User: The target is protein-L-isoaspartate O-methyltransferase from Salisediminibacterium halotolerans.

Target sequence: MSKQIREHFQQLDRRLFMEKDQELAANDIPLSIGHGQTISQPTLVLNMTLALDLHPSQRVLEIGTGSGYQTAMISPFVKELYTVERIETLYQKAKKRFAKFGYENVFPIYADGSKGYEEKAPYDRIIVTAASEQIPEALISQLAPGGRMIIPIGTRRMQKLQQIDKDDNSNLTIETIEYVLFVPLKPSVEKD

Starting nanobody, numbered sequentially along the chain: QVQLVESGGGLVQAEGSLRLSCLVSGDTFGSGIVGWYRQAPGKQREFVARIVGSSFTMYADSVRGRFTISKDNSKKTLYLQMGSLQPEDTAVYYCRLAYAGVYWGQGTQVTVSS

Predicted structure:
Amino acid sequence: MSKQIREHFQQLDRRLFMEKDQELAANDIPLSIGHGQTISQPTLVLNMTLALDLHPSQRVLEIGTGSGYQTAMISPFVKELYTVERIETLYQKAKKRFAKFGYENVFPIYADGSKGYEEKAPYDRIIVTAASEQIPEALISQLAPGGRMIIPIGTRRMQKLQQIDKDDNSNLTIETIEYVLFVPLKPSVEKD
Amino acid sequence: QVQLVESGGGLVQAEGSLRLSCLVSGDTFGSGIVGWYRQAPGKQREFVARIVGSSFTMYADSVRGRFTISKDNSKKTLYLQMGSLQPEDTAVYYCRLAYAGVYWGQGTQVTVSS
């Protein structure tokens, strides 16, 4: 899987997910997409995708659709991908991109992501692209036995990207992958 | 301009085999996600198989274990090896390329007689 994910990463053009500053798209930096949000650094997106340990039978939940760039890195390798965006303009733009690009296994949802998406729970993998100060209990409860969550935990100044593994007895193992800086996870929806 | 041309369809008896080919013009074959879909009479077009990059494959449950997708980047050709064919596999089979948009072939008919 790692080889195939890296091949897809090399082929996926970040410009497809941007409306401005496209000349900077190849640079390994986060870039603004408006609304206080960013399109993530490409190598961080790659590392988070690799950390998920993806499998074609999996149902995956993404919290924070954003530009849809992380979504596009995951969707080819899984059965179903549900992606939640609280910001209406970002949700509508990403939804149009997924339809245009033919991502038929991606299901965008306009909602408060801090509560996950219980309708299709449980999920084999959960990825969160916004920082939480504590591990959200709603997301843990929606994680399947044997499942994994990748989530930034911390304050606005220091966040640890954490891998959280749930075993068959609902016990959690937590490992730190790296230090990161994501926007805060907000418990609300936002209209333009 | 991206064009997709399927070939290899035809009439085959149940339990038989066919190999479909799809020749893709343009530069996006290696970068895109390529796959096969099918449409039976009176039904909606459905996913059959796709390949991502050089070797990652996914299949619909109804064909898993019977069909094999592959591609040759040097020939810009996508293949579908179909084995253990049943009458319910009868459909028009379409090649699909997805990258910055979606491109379809014109389709090739596969008919499986009992």
């Amino acid at each position: 899987m790692s080889k195939q994910i890296r091949e897809h990463f090399q082929q996926l053009d970040r410009r497809l997910f941007m409306e401005k500053d496209q000349e900077l798209a190849a640079n390994d930096i986060p870039l603004s997409i408006g609304h206080g949000q960013t399109i993530s650094q490409p190598t961080l997106v790659l590392n988070m995708t690799l950390a998920l340990d993806l499998h074609p039978s999996q149902r995956v939940l993404e919290i924070g659709t954003g530009s849809g760039y992380q979504t596009a890195m995951i969707s080819p390798f899984v059965k179903e991908l549900y992606t939640v965006e609280r910001i209406e303009t970002l949700y509508q733009k990403a939804k149009k991109r997924f339809a245009k690009f033919g991502y038929e296994n991606v299901f965008p949802i306009y909602a408060d992501g801090s509560k996950g998406y219980e309708e299709k729970a449980p999920y084999d993998r959960i990825i969160v692209t916004a920082a939480s100060e504590q591990i959200p209990e709603a997301l843990i409860s929606q994680l399947a036995p044997g499942g994994r969550m990748i989530i930034p935990i911390g304050t606005r100044r220091m966040q640890k990207l954490q891998q959280i593994d749930k075993d068959d007895n609902s016990n959690l193992t937590i490992e730190t992958i790296e230090y990161v800086l994501f926007v805060p996870l907000k418990p609300s929806v936002e209209k333009d | 301009q991206v064009q997709l041309v399927e070939s290899g369809g035809g009439l085959v008896q149940a339990e038989g085999s066919l190999r479909l080919s799809c020749l893709v013009s343009g530069d996006t074959f290696g970068s895109g996600i390529v796959g096969w879909y099918r449409q039976a009479p009176g039904k909606q077009r459905e996913f059959v198989a796709r390949i991502v990059g050089s070797s990652f494959t996914m299949y619909a449950d109804s064909v898993r274990g019977r069909f094999t997708i592959s591609k040759d980047n040097s020939k810009k050709t996508l293949y579908l090896q179909m084995g253990s064919l049943q009458p319910e596999d009868t459909a028009v089979y379409y090649c699909r390329l997805a990258y910055a948009g979606v491109y379809w072939g014109q389709g090739t008919q596969v008919t499986v007689s009992s």

All the structures and effects on binding discussed here come from computation, with outcomes judged by an interface score instead of an experiment.

The first mutant combines S54->E and M58->R in the nanobody's CDR2. How does it fare?

Reply: It ranks far lower than the starting design, which remains the reference. Originally, S54 hydrogen-bonds to the target's helical E7 through both backbone and side chain, while M58 rests against the target's P56 and V78. The mutant cannot be placed reliably on the target. A glutamate might repel E7, and arginine might suit that nonpolar patch poorly, but the two effects cannot be separated.

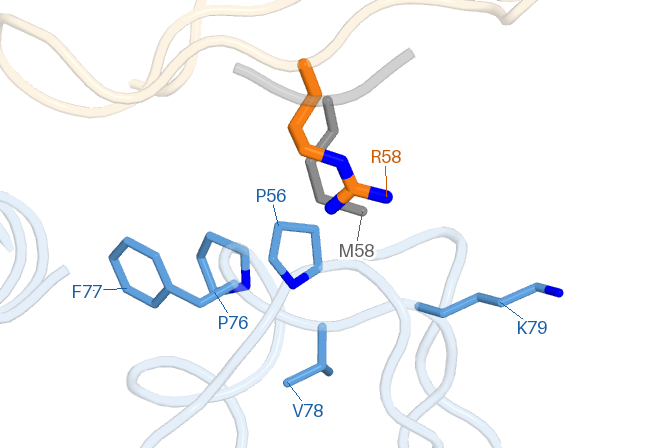
M58->R near the target's P56, P76, F77, V78 and K79, with the old side chain in gray, the new one in orange and target residues in blue. Each close-up shows one of several predicted models, with close polar atoms joined by dashes; the text counts only contacts that most of the models share.

User: What about A100->W, in CDR3?

Reply: Predicted binding is weaker, so the alanine stays. The nanobody's A100 only grazes the target's L16, K100 and F101. Tryptophan could in principle fill out that contact, but the binding mode becomes uncertain, which suggests there is too little room for such a large ring.

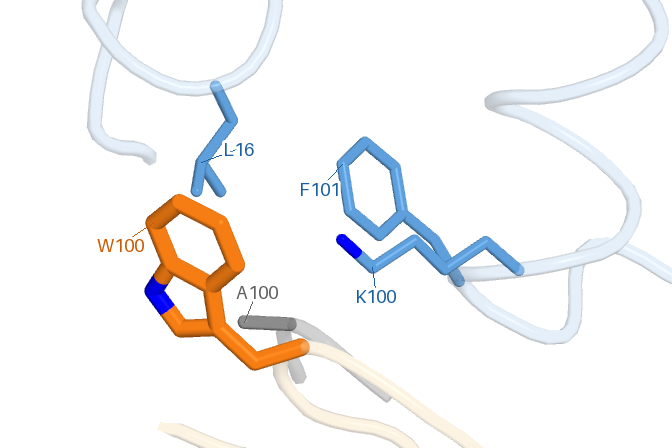
A100->W beside the target's L16, K100 and F101.

User: And R96->Q, also in CDR3?

Reply: That brings a large predicted loss and is dropped. R96 forms a salt bridge with the target's E104 and lies against G102, hydrogen-bonding to its backbone. Glutamine is shorter and neutral, so it cannot supply the salt bridge. With no dependable pose for the mutant, the inference is that arginine's charge and reach help anchor this target loop.

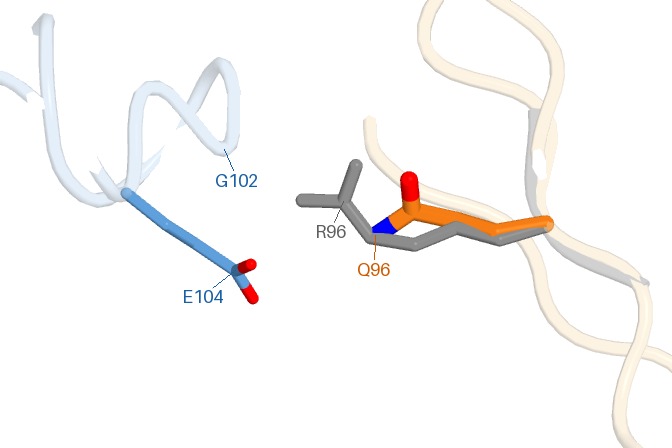
R96->Q, overlaid on the reference pose, with the target's G102 and E104.

User: What does S54->G do?

Reply: The ranking is essentially unchanged, and the reference keeps its serine. Glycine gives up the hydrogen bonds to the target's E7, leaving only a faint contact. Elsewhere, the nanobody's M58 loses touch with V78, while its G30 gains a backbone hydrogen bond to the target's Q11. That new bond may offset the losses.

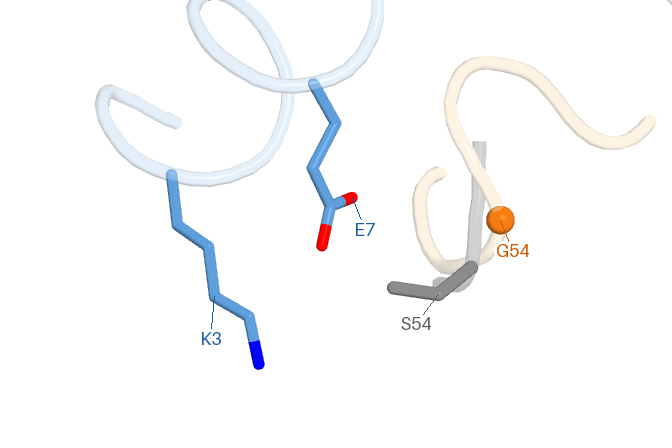
S54->G near the target's K3 and E7.

User: How does R50->L, in CDR2, compare?

Reply: By the model, it is much less likely to bind, so R50 is retained. The arginine hydrogen-bonds to the target's backbone at the helical residues S75 and P76. Leucine's side chain has no donor to offer those carbonyls, a plausible reason why the mutant finds no convincing position on the target.

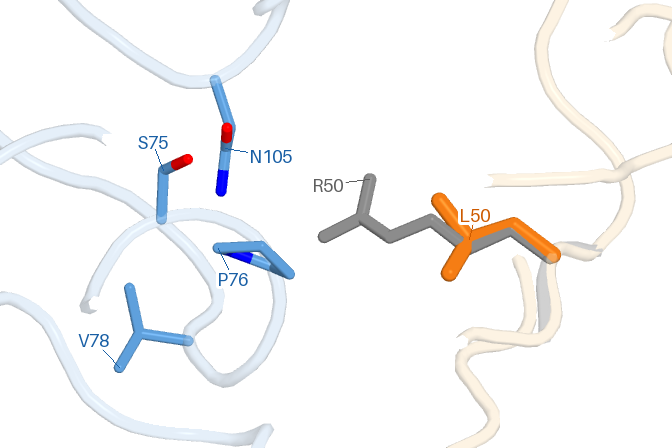
R50->L, overlaid on the reference pose, with the target's S75, P76, V78 and N105.

User: Suppose I33->V in CDR1 is paired with A100->F.

Reply: The pair is far inferior by the score and is set aside. I33 sits against the target's P76, and valine shortens it by a carbon. Phenylalanine puts a ring where A100 lightly meets the target's L16, K100 and F101. The pose is unreliable. Crowding would fit the earlier tryptophan result, but looser packing against P76 could also be responsible.

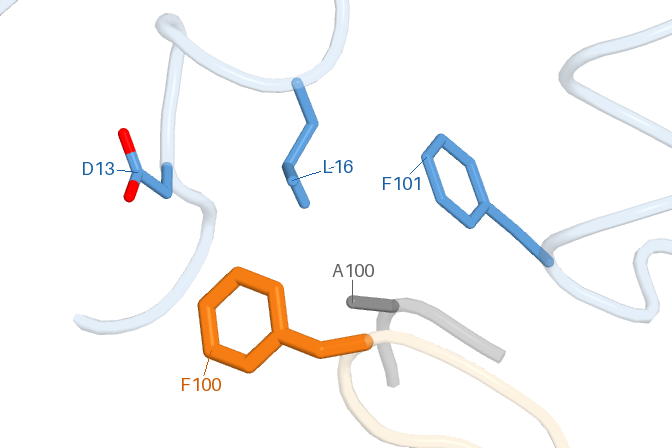
A100->F with the target's D13, L16 and F101.

User: What happens with R50->Y?

Reply: Predicted binding is much weaker, and the reference stands. Arginine's bonds to the target's S75 and P76 backbone give way to an arrangement the model cannot resolve. Tyrosine can donate a hydrogen bond, but from a rigid, uncharged ring. Together with the leucine result, this suggests the site prefers a flexible, positively charged donor.

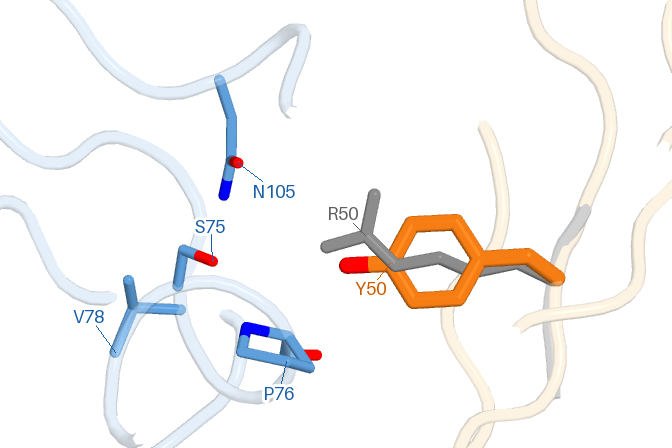
R50->Y, overlaid on the reference pose, with the target's S75, P76, V78 and N105.

User: How about V34->L in CDR1 together with A100->G?

Reply: The score is about level, and neither mutation is carried forward. The nanobody's position 34 has no consistent target contact as valine or leucine. G100 brushes the target's L16, K100 and F101 just as alanine does, so the alanine methyl appears to contribute little.

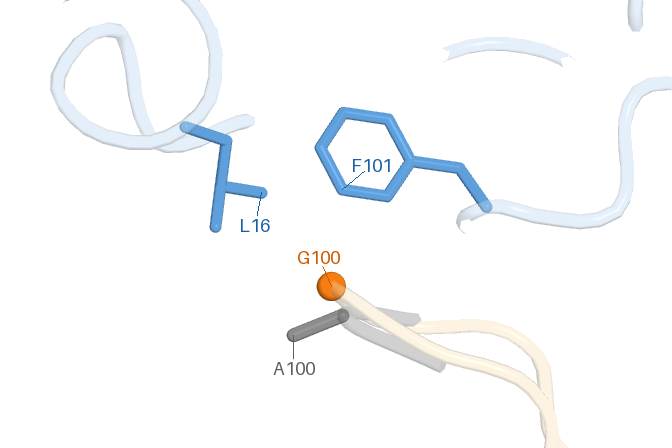
A100->G beside the target's L16 and F101.

User: What comes of G30->S in CDR1 with S54->T?

Reply: This is a predicted gain, and the mutant becomes the reference. T54 preserves serine's hydrogen bonds to the target's E7 and also nestles against that residue, presumably through its extra methyl. S30, like the glycine, only skims the target's Q11, and the nanobody's M58 loses its contact with V78. The closer fit at E7 is a reasonable explanation, though neither mutation is tested alone.

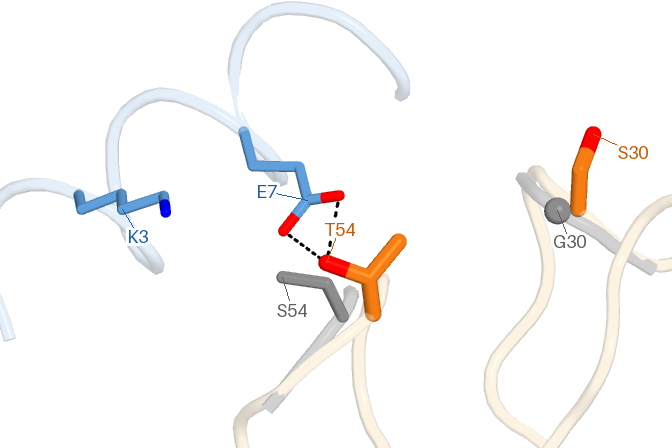
The S54->T and G30->S mutant, with the target's K3 and E7.

User: From that reference, what does S55->P in CDR2 do?

Reply: It ranks far lower and is not kept. In the reference, S55 has only marginal contact with the target's Q4 and E7, yet with proline the whole placement becomes doubtful. Proline restricts the backbone and removes its amide hydrogen, so it may distort the turn that presents the neighboring T54 and F56.

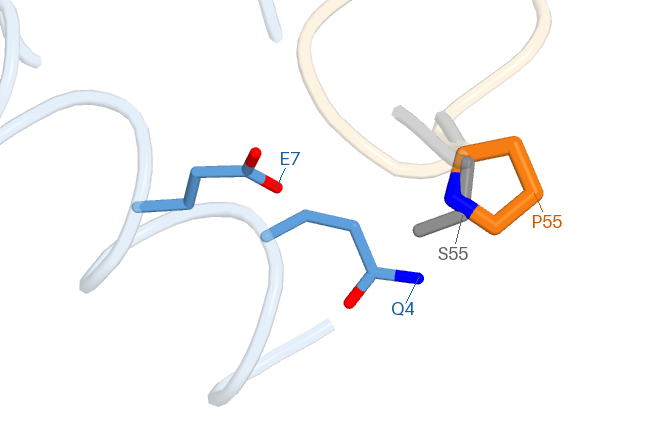
S55->P near the target's Q4 and E7.

User: And F56->T, one position along?

Reply: The model makes this mutant far less likely to bind, so the phenylalanine stays. The nanobody's F56 fits among the target's M1, Q4, P56 and F77, a largely nonpolar cluster drawn from separate stretches of the chain. Small, polar threonine probably cannot span it, and no trustworthy pose emerges.

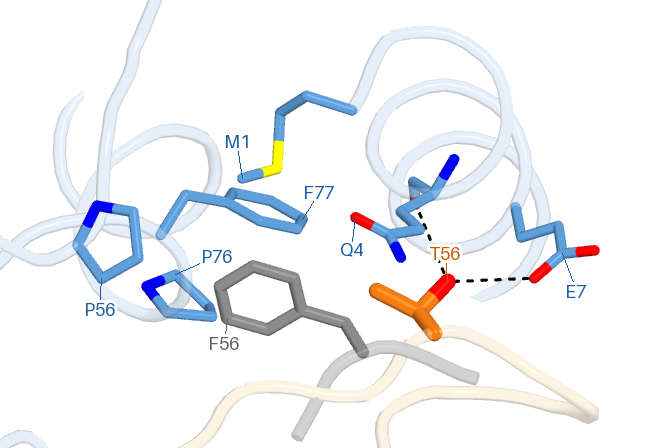
F56->T with the target's M1, Q4, E7, P56, P76 and F77.

User: Where does I33->A with S55->Y land?

Reply: Far below the reference in the ranking, so both are discarded. Alanine removes most of the side chain that meets the target's P76, while tyrosine adds bulk where S55 just reaches Q4 and E7. The mutant's binding mode is unresolved. Both mutants that shrink I33 fare badly, but each carries a second mutation, so its importance is only suggested.

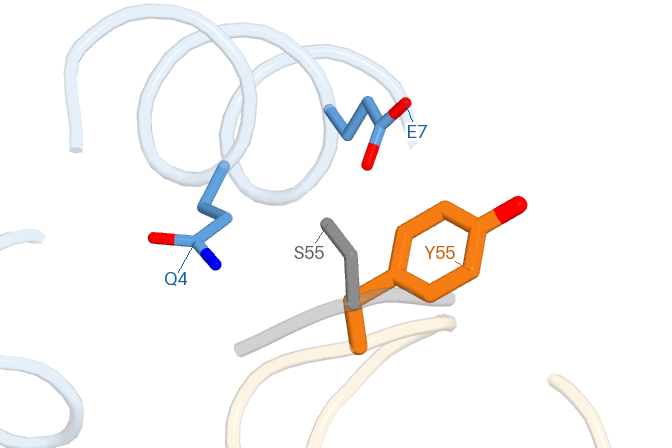
S55->Y near the target's Q4 and E7.

User: What is the effect of G101->A in CDR3?

Reply: Predicted binding is stronger, making this the new reference. The residue itself does little at the interface: glycine grazes the target's K100 and F101, and alanine only K100. The notable change is nearby, where the nanobody's Y99 gains hydrogen bonds to the target's backbone at Q11 and D13, while A100 loses contact with L16. Alanine is less flexible than glycine and may favor a loop shape that positions Y99 well.

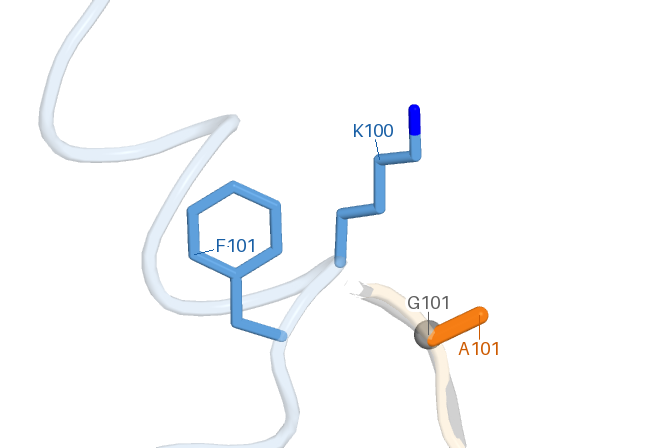
G101->A beside the target's K100 and F101.

User: What about Y99->F in the same loop?

Reply: It is far inferior by the score, and Y99 is retained. The tyrosine bonds to the target's Q11 and D13 backbone and leans on L16. Phenylalanine loses those bonds and makes only glancing contact with the target's Q11, L16 and F101. Since the two residues differ only by a hydroxyl, that group very likely holds the ring in place.

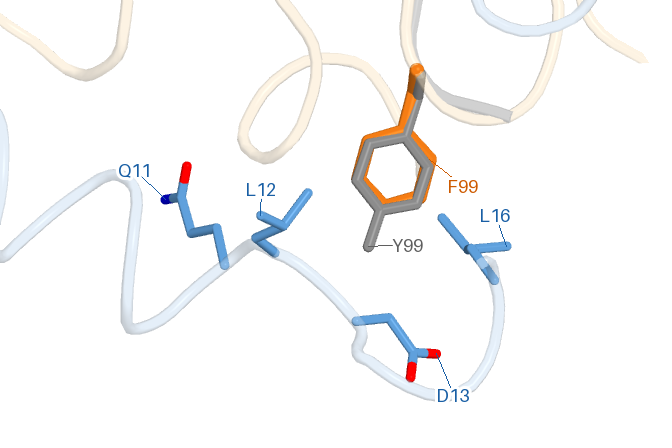
Y99->F with the target's Q11, L12, D13 and L16.

User: How do T54->K and S55->L do together?

Reply: They give a predicted loss, leaving the reference as it is. K54 keeps the backbone hydrogen bond to the target's E7 but loses threonine's side-chain bond and close fit. Where S55 only brushes Q4, L55 lies against the target's K3, Q4 and E7 and adds a backbone bond to E7. These extra contacts are not enough to put the pair ahead.

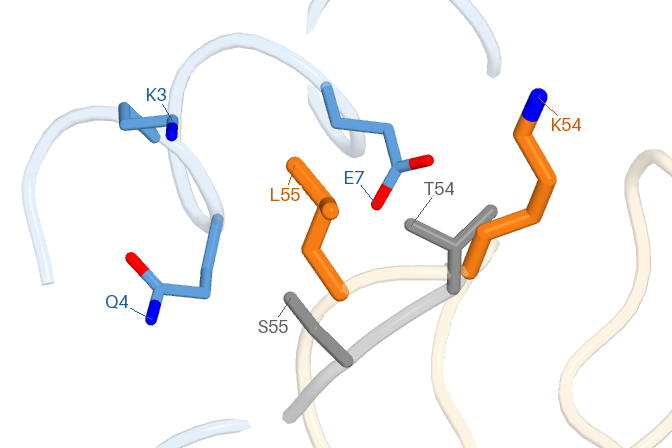
S55->L and T54->K with the target's K3, Q4 and E7.

User: And R50->L combined with A101->D?

Reply: Predicted binding is much weaker, and neither is adopted. Leucine removes R50's hydrogen bond to the target's P76 backbone, while aspartate introduces a charge where A101 lightly touches the target's K100. The model offers no credible pose. R50->L alone causes a large loss in the starting design, so it could account for this result, and the aspartate's own effect is unknown.

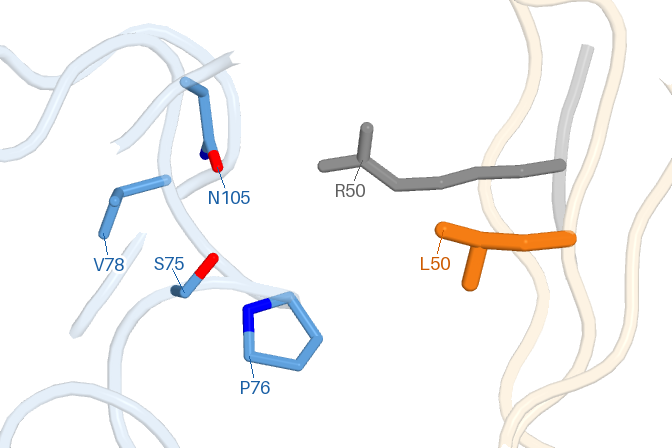
R50->L with the target's S75, P76, V78 and N105.

User: What does T54->K do by itself?

Reply: It ranks far lower, so threonine stays. Despite their opposite charges, K54 forms no salt bridge with the target's E7 and hardly contacts it. Threonine's hydrogen bonds disappear, and the nanobody's V52 loses contact with the target's F77. Lysine may simply be too long for this close approach. The loss is smaller when S55->L is present, suggesting that leucine partly compensates.

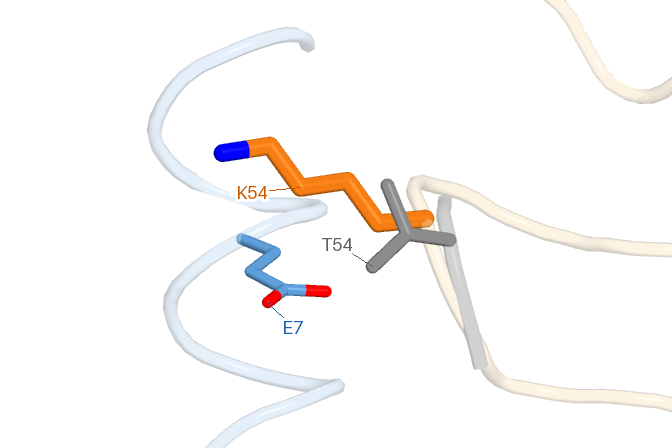
T54->K beside the target's E7.

User: How does R50->K compare?

Reply: It is superior by the score and becomes the reference. K50 hydrogen-bonds to the target's P76 backbone just as arginine does, so the contacts do not explain the gain. Unlike leucine and tyrosine, lysine preserves a positive donor on a flexible chain, and its smaller tip might fit more easily.

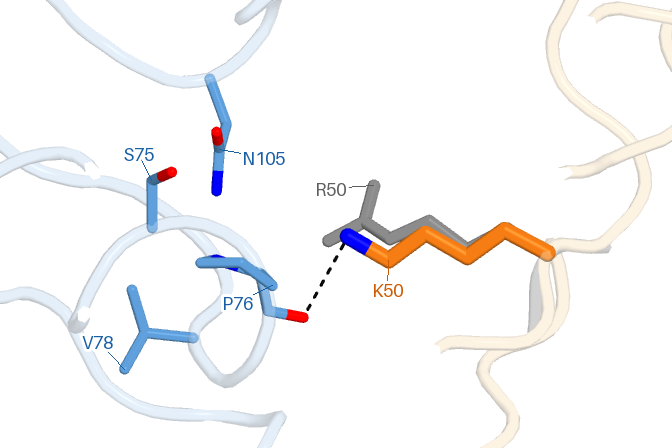
R50->K with the target's S75, P76, V78 and N105.

User: Which design is best overall, and what does this target want from a binder?

Reply: The best carries G30->S, R50->K, S54->T and G101->A. It ranks far higher than the start, and its interface is predicted with confidence.

Final sequence: QVQLVESGGGLVQAEGSLRLSCLVSGDTFSSGIVGWYRQAPGKQREFVAKIVGTSFTMYADSVRGRFTISKDNSKKTLYLQMGSLQPEDTAVYYCRLAYAAVYWGQGTQVTVSS

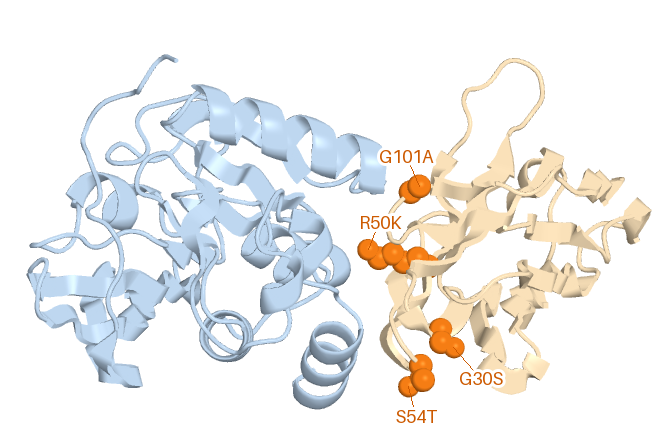
The whole final complex, with the target in pale blue, the nanobody in pale orange and side chains that differ from the start as orange spheres.

The predictions favor a flexible, positive donor at nanobody position 50 for the target's P76 backbone, with lysine ahead of arginine. They also favor R96 for the salt bridge to E104, the large nonpolar F56 against M1, Q4 and F77, and Y99 with its hydroxyl reaching the Q11 and D13 backbone. Alanine at nanobody position 101 appears to support that tyrosine. Position 54 suits a small residue facing E7, with threonine, introduced alongside S30, in the top design.

Other modelled contacts are not tested in isolation. The nanobody's I33 and V52 meet the target's P76, M58 rests on P56, and S31 and framework Y37 hydrogen-bond to Q11 and E104, respectively.

On the nanobody, the predictions argue against leucine or tyrosine at 50, lysine at 54, proline at 55, threonine at 56, glutamine at 96 and phenylalanine at 99. Bulky rings at 100 also look unfavorable, and shrinking I33 is suspect.